A helical minibinder against bacterial CheW

The target is the bacterial coupling protein CheW: MSTTEAVRLGPAREGSPRDMPSRDMPSRDMPSRDMPSRDMEVFLTLTVGGQLCCVPVQRVRDVLLPQATTPIPLAPPEIAGSLNLRGRIVTAMDLRRRLRLPARPAGAPCPMAVVVEQGSELYALLVDGVGDVVPLTIGEAAPNPPTLEPVWRETSRGVFRGMAGEEGQLLILLDVDRLLAIG

The starting design is a 72-residue minibinder: PPPPPHPERLRARIELFKQLQEDMEWLRRRGLAELLRRVVPLLERLARDPQDEGVYEELERVHAEIQRARAQ

Backbone model:
């Protein structure tokens, strides 16, 4: 059937029904560039013991200049004491102790604090330095490397690489709830 | 490493981004791609250079425009 022969070529046509629209329906009406990654989030960077870390900006209530803490008798070792947030007393956690890092050198300046929210409570995380706000694509975070010490793996959600133009630098994304879960 | 921004400036940036994150979610739900197309490149520039003051000025202007749109 010579005529039928041609039948095959035609249309390869293809608007073919074969392709039922798979409903990967993301929001369908966007060019991908026009609807930027839904997992871009913004973080505050900080340093503890020389390690670059970050926390989600949505968990941050304030950043405090260095101030001394007032000891709290019988507090767990990770709790440095309390400090003053505009007249309100807030519990301060020493992230070096929480992350099992060496203590600050004797005579070192008081640490800065990042005040975070957990539910209705506020906690001050004592850090060695505070950086800046940085947007990151959370889907580009890598899983914690297996060589990461256990306390870091237990208190982080992953790592970013190549941050801020420094190759090989890891940026550890801290998990605020896990940091605060001492016991 | 460069000194950190002054705390008042850093607080303002934190608040801007907390609000902007909510604005972007609102824009996505409404399908308002034009304003999102203005925000995304600014965030990408800031990811490469977090101290780019020009980007912050542009972000503040776009945030104000989004807030006016939300107030309708």
């Amino acid at each position: 059937m010579s005529t039928t022969e041609a039948v095959r070529l035609g249309p390869a046509r293809e608007g073919s029904p074969r392709d039922m629209p798979s409903r990967d329906m993301p929001s369908r009406d966007m060019p991908s560039r026009d609807m930027p990654s839904r997992d871009m989030e913004v973080f505050l960077t900080l340093t503890v013991g020389g390690q670059l870390c970050c926390v989600p900006v949505q968990r941050v209530r304030d950043v405090l200049l260095p101030q001394a803490t007032t000891p709290i008798p019988l507090a767990p070792p990770e709790i440095a004491g309390s400090l003053n947030l505009r007249g309100r007393i807030v519990t301060a956690m020493d992230l070096r102790r929480r992350l099992r890092l060496p203590a600050r050198p004797a005579g070192a300046p008081c640490p800065m604090a990042v005040v975070v929210e957990q539910g209705s409570e506020l906690y001050a995380l004592l850090v060695d330095g505070v950086g800046d706000v940085v947007p990151l694509t959370i889907g580009e975070a890598a899983p914690n490397p297996p060589t990461l010490e256990p306390v870091w793996r237990e208190t982080s959600r992953g790592v970013f690489r190549g941050m801020a133009g420094e190759e090989g630098q890891l940026l550890i994304l801290l998990d605020v709830d896990r940091l605060l879960a001492i016991g | 490493p460069p000194p950190p921004p002054h705390p008042e400036r850093l607080r303002a940036r934190i608040e801007l981004f907390k609000q902007l994150q909510e604005d972007m979610e609102w824009l996505r739900r409404r399908g308002l791609a034009e304003l999102l197309r203005r925000v995304v490149p600014l965030l990408e520039r800031l990811a490469r250079d977090p101290q780019d003051e020009g980007v912050y000025e542009e972000l503040e202007r776009v945030h104000a425009e989004i807030q006016r749109a939300r107030a309708q």

No binding experiments were done, so every structure and outcome here is a computed prediction. The binder's first helix lies across the target's strands, with L10, I14 and F17 against a hydrophobic surface that includes target V42, L44, V63 and V133. Binder R11 and R13 form salt bridges with target D62 and D132, and K18 meets target V57, Q58 and V60. The second helix reaches target M35, P36, M40 and P135. All edits are to the binder, and each candidate is compared with the best design so far, the parent sequence.

We begin with L46S and A47F in the second helix, where L46 rests on target P135 and A47 grazes V134 and P135. The predicted call on binding is neutral, and neither edit is kept. The pose shifts, S46 lets go and F47 covers both target residues, perhaps trading one contact for another.

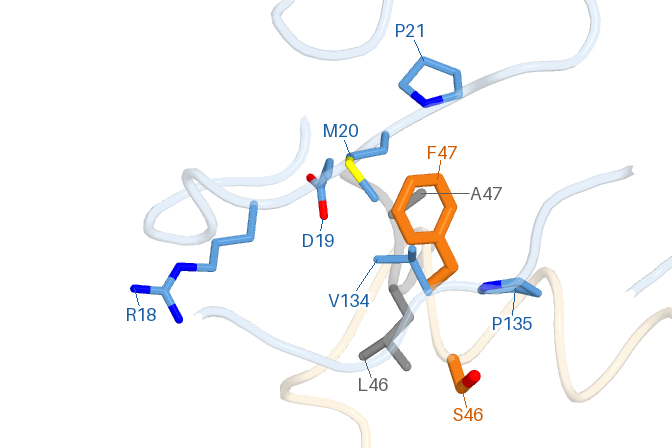
A47F and L46S near target V134 and P135, with old side chains gray, new ones orange and target residues blue. Here and below, any dashes link polar atoms that lie close in one sampled model; a bond that most other predictions lack is treated as absent in the text.

P4V changes a loop residue without steady contact, and L10Y a leucine against target L44, V63 and D132. Modelled engagement is comparable, so the parent sequence stays. V4 reaches target L65 and Y10 hydrogen-bonds to the backbone of V130 and G131, but losing binder R13's salt bridge may offset that.

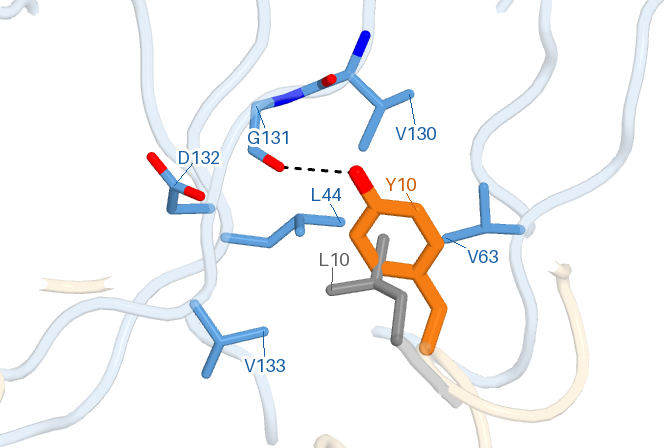
L10Y with target L44, V63, V130 and G131.

V40E and A47K put charges on the second helix, where V40 touches target P36 and A47 skims V134 and P135. The computed takeaway is that binding improves, and both enter the parent sequence. E40 still touches P36, while K47 forms a salt bridge with target E140. That bridge is the likely gain, though the edits are not separated.

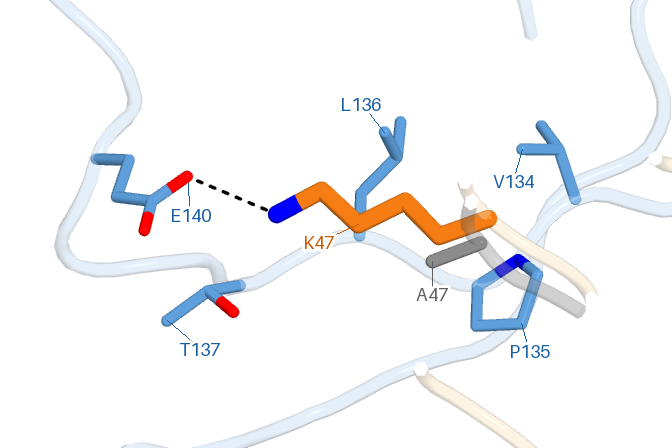
A47K with target P135 and E140.

R28L and R37M remove two arginines, the first brushing target M35 and P36, the second lying against D34. Once they are made, the predicted interaction is severely undermined, and both are dropped. No reliable pose emerges, which such modest contacts do not explain.

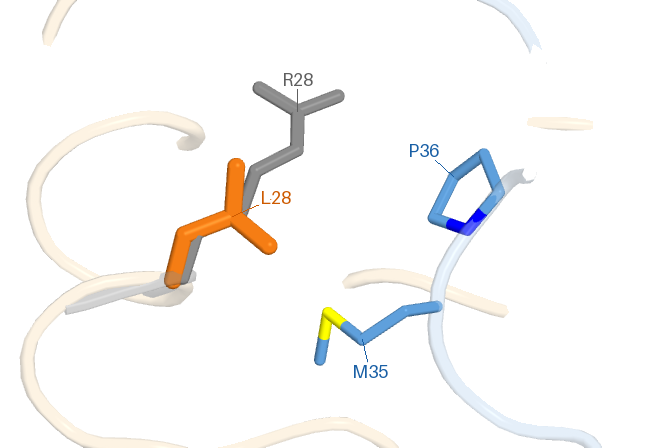
R28L, overlaid on the earlier pose, with target M35 and P36.

P7T and R30L alter a proline on target L65 and an arginine just reaching S27. They make predicted binding about the same and are not retained. T7 keeps the L65 contact and L30 has no steady partner, so little seems to be at stake.

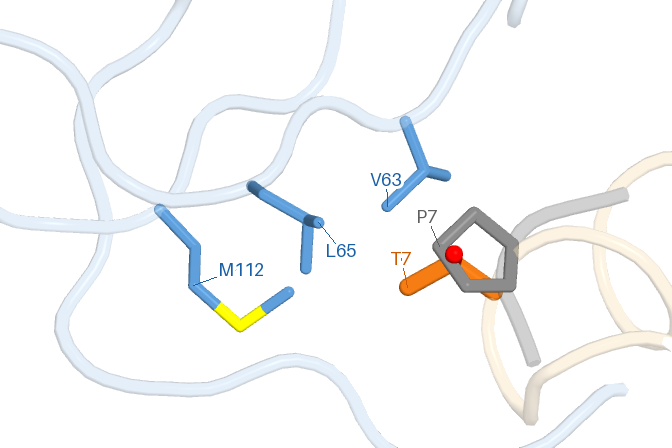
P7T with target V63 and L65.

E40I and K47Y replace the glutamate on target P36 and the lysine paired with E140. Following them, the binder is expected to bind less tightly, and the parent sequence stands. I40 adds target M40 and Y47 finds P135, L136 and M163, but this packing apparently cannot repay the lost polar contacts.

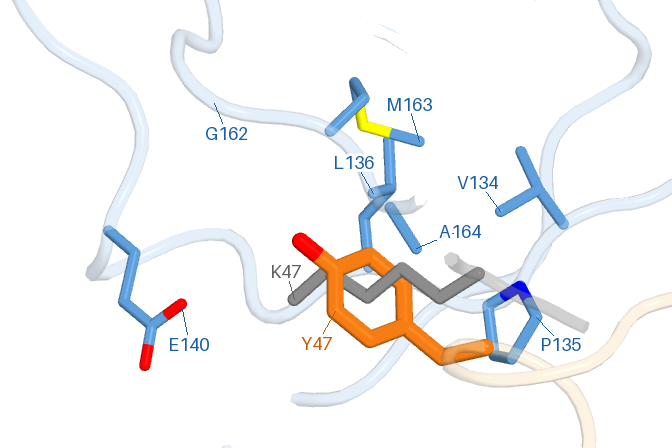
K47Y with target P135, L136, E140 and M163.

R11K, F17Y, K47M and Q51T come together. R11 binds target D62 and the V63 backbone, F17 covers V42 and V133, K47 pairs with E140, and Q51 hydrogen-bonds to D132. The predicted call is strongly unfavorable, and all are discarded. K11 keeps its salt bridge and Y17 its packing, but the V63, E140 and D132 bonds go, and any of those losses could matter.

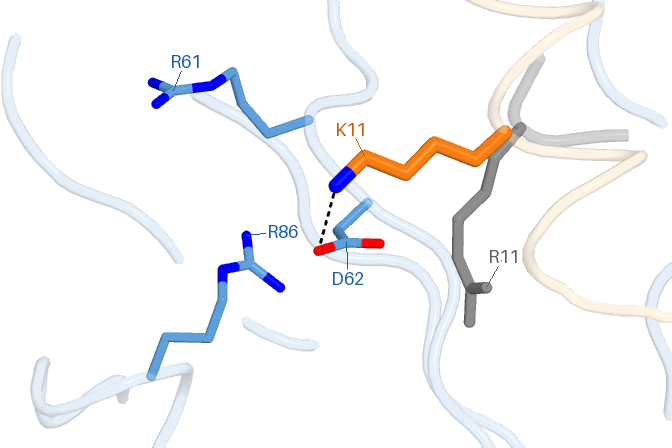
R11K with target R61, D62 and R86, the old binder overlaid on the new pose.

I14M and Q51F change an isoleucine on target L44 and V60 and the glutamine bonded to D132. Modelled engagement is much reduced, and neither is kept. M14 exchanges L44 for V57, and F51 touches D132 without bonding. A poorer hydrophobic fit and an aromatic ring against a carboxylate are both plausible costs.

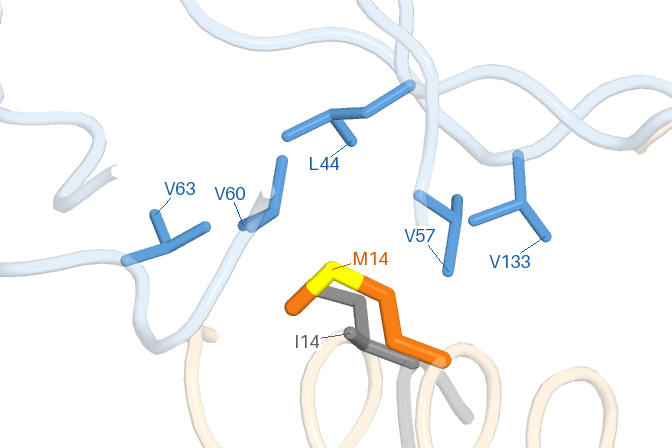
I14M with target L44, V57 and V60.

Next are K18F and L43M. K18 lies along target V57 and Q58 and hydrogen-bonds to the V60 backbone, while L43 contacts M40 and P135. Here the prediction is that binding deteriorates sharply, so the parent sequence remains. There is no dependable pose; phenylalanine's inability to donate lysine's side-chain hydrogen bond may contribute.

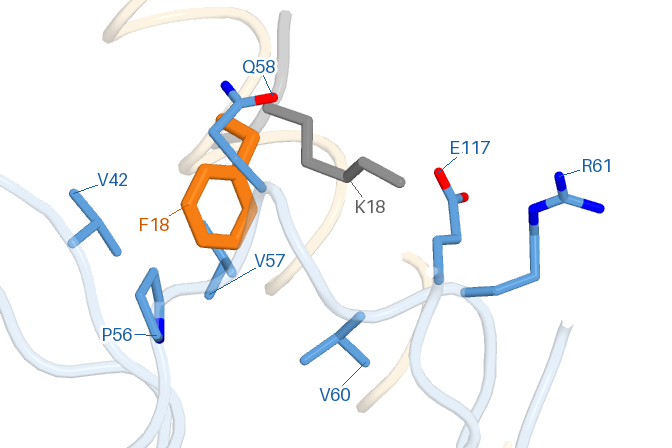
K18F, overlaid on the earlier pose, with target V57, Q58 and V60.

R37Q and P50T replace residues touching target D34 and D132, respectively. With them, the computed interaction is roughly preserved, and neither is adopted. Q37 loses contact while T50 adds target V134, suggesting that the arginine is dispensable.

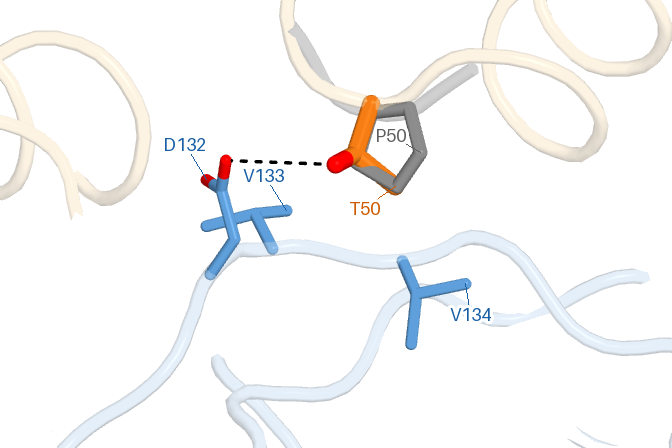
P50T with target D132 and V134.

L10I, Q21A, K47V and Q51L affect the leucine on target L44, V63 and V130, and the residues bonded to Q58, E140 and D132, respectively. They make predicted binding weaker and are set aside. I10, A21 and L51 only graze the target, and V47 touches P135 without a salt bridge, so the cost may be spread widely.

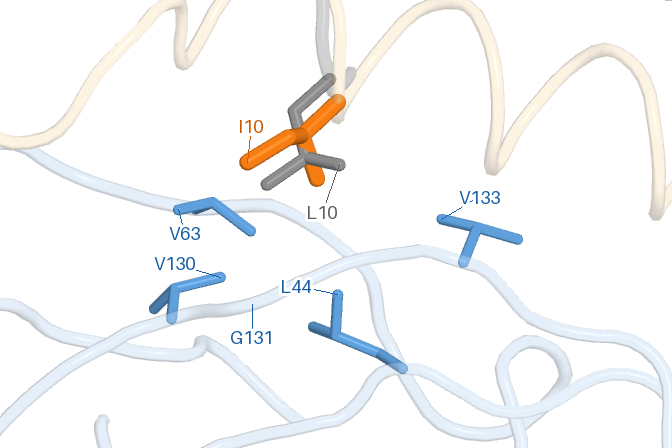
L10I with target L44, V63 and V130.

E22D and L46V shorten a glutamate with no steady partner and the leucine on target P135. The binder is now expected to bind more tightly, and both join the parent sequence. D22 brushes target Q58 and V46 keeps P135, while a shifted pose brings binder P5 and L10 onto D132 and Q21 onto E41. The benefit may lie in that reseating.

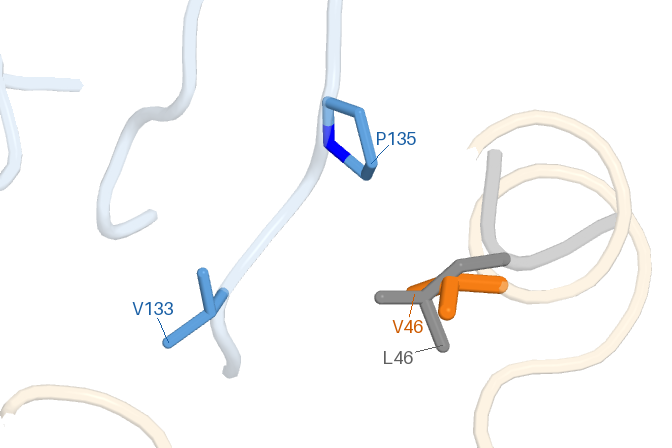
L46V with target V133 and P135.

In L10E, F17Y, K18L and E44V, the old residues touch target V63 and D132, V42 and V133, V57, Q58 and V60, and M40, respectively. The computed call is very unfavorable, and none survives. No convincing pose is found. A glutamate beside target D132 and the loss of the lysine are both suspects.

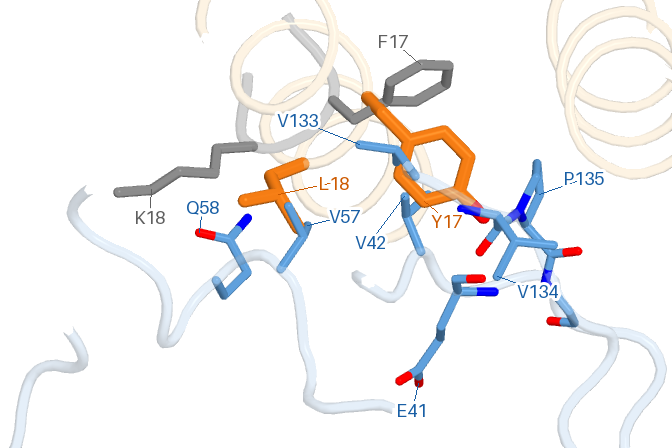
K18L and F17Y, overlaid on the earlier pose, with target V42, V57, Q58 and V133.

Q21N shortens a glutamine that touches target E41 and Q58 and bonds to the V42 backbone; P41G replaces a proline without steady contact. Predicted engagement is reduced, and the pair is dropped. G41 stays unengaged and N21 retains only Q58, probably lacking the reach for V42.

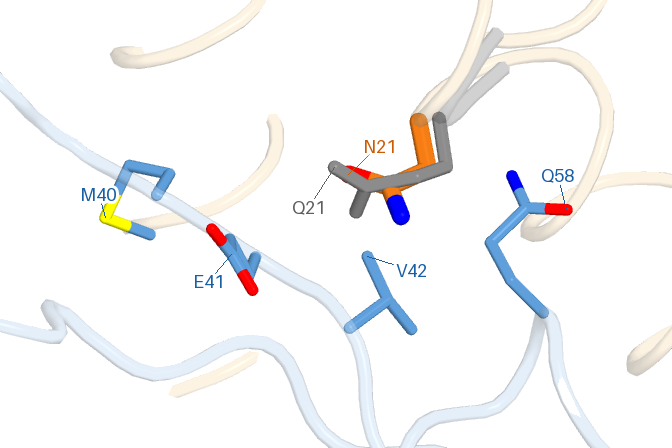
Q21N with target E41, V42 and Q58.

F17Y and R28H alter the ring on target V42 and V133 and an arginine now bonded to D39 and the M40 backbone. Binding deteriorates in the prediction, leaving the parent sequence unchanged. Y17 keeps its neighbors, while H28 moves to target M35, P36 and R38. The lost arginine bonds or a hydroxyl among valines could be responsible.

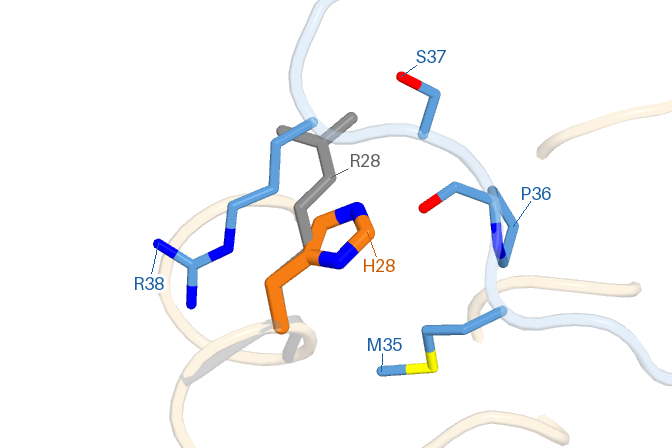
R28H with target M35, P36 and R38, the old binder overlaid on the new pose.

Q21Y and K47F put aromatics in place of the residues bonded to the target's V42 backbone and E140. The modelled interaction is badly undermined, and both are rejected. Y21 touches only Q58, F47 covers V134 and P135, and binder R28 loses its bonds too. Phenylalanine was tolerated when it replaced A47, so the cost there is probably losing lysine.

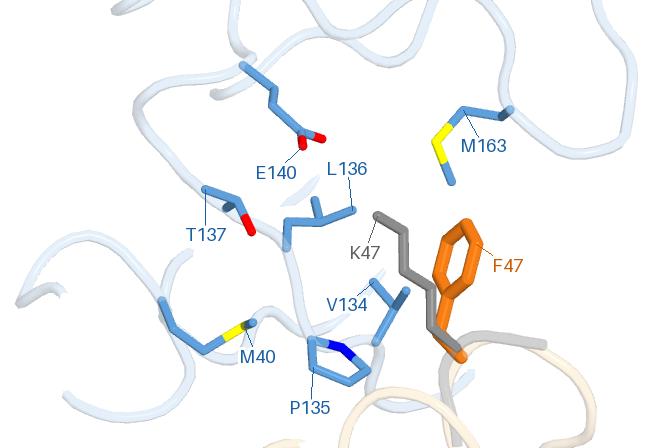
K47F with target V134, P135 and E140.

F17G removes the ring from target V42 and V133, while R37Y, P41G and A69V change residues with no steady contact. They make predicted binding stronger, and all enter the parent sequence. G17 scarcely touches the target, but binder I14 reaches V133, Y37 meets M35, and E40 gains R38 and the D39 backbone. R28 gives up its salt bridge. The helices may settle better, though no edit can be singled out.

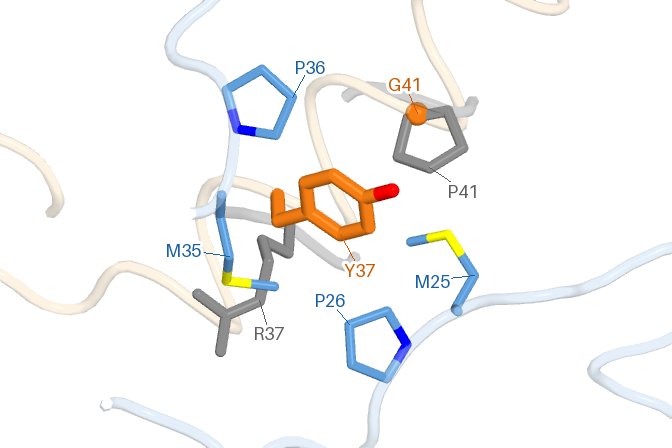
R37Y and P41G with target M35 and P36, the old binder overlaid on the new pose.

L10W and K18N replace the leucine on target V63, V130 and D132 and the lysine along V57, Q58 and V60. The binder is expected to bind far less tightly, and neither is kept. No credible pose remains. Tryptophan may be too bulky, and asparagine too short for the lysine's backbone bond.

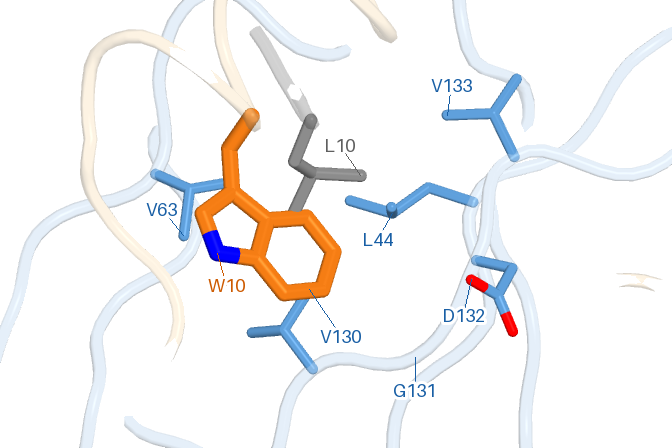
L10W with target V63, V130 and D132.

The best design carries F17G, E22D, R37Y, V40E, P41G, L46V, A47K and A69V. It has a confidently modelled interface and is predicted to bind far better than the start: PPPPPHPERLRARIELGKQLQDDMEWLRRRGLAELLYRVEGLLERVKRDPQDEGVYEELERVHAEIQRVRAQ

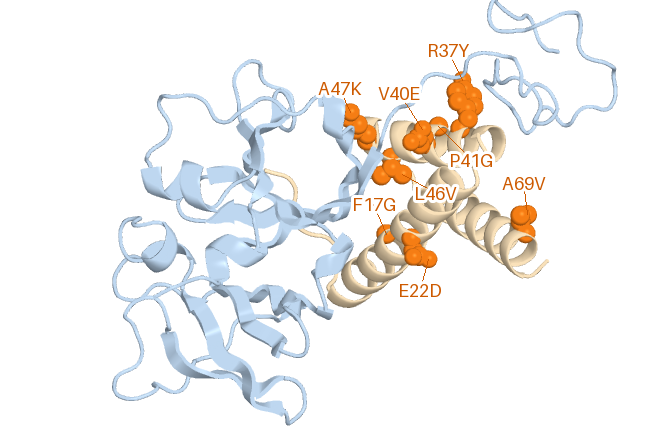
The final complex, target pale blue and binder pale orange, with side chains that differ from the start as orange spheres.

For this target, the predictions favor aliphatic side chains at binder positions 10 and 14 against the surface around target V63, and at 43 and 46 against P135. Around them they favor long polar residues: R11 and R13 for target D62 and D132, K18, Q21 and R28 for the backbone of V60, V42 and M40, and K47 for E140. E40 and Y37 suit the target's stretch from M35 to M40, and position 17 needs no ring.

The predictions argue against replacing K18, Q21 or R28, trading K47 or Q51 for hydrophobic residues, or putting tyrosine at 17 or glutamate or tryptophan at 10. Because the edits always came in groups, each of these preferences remains an inference.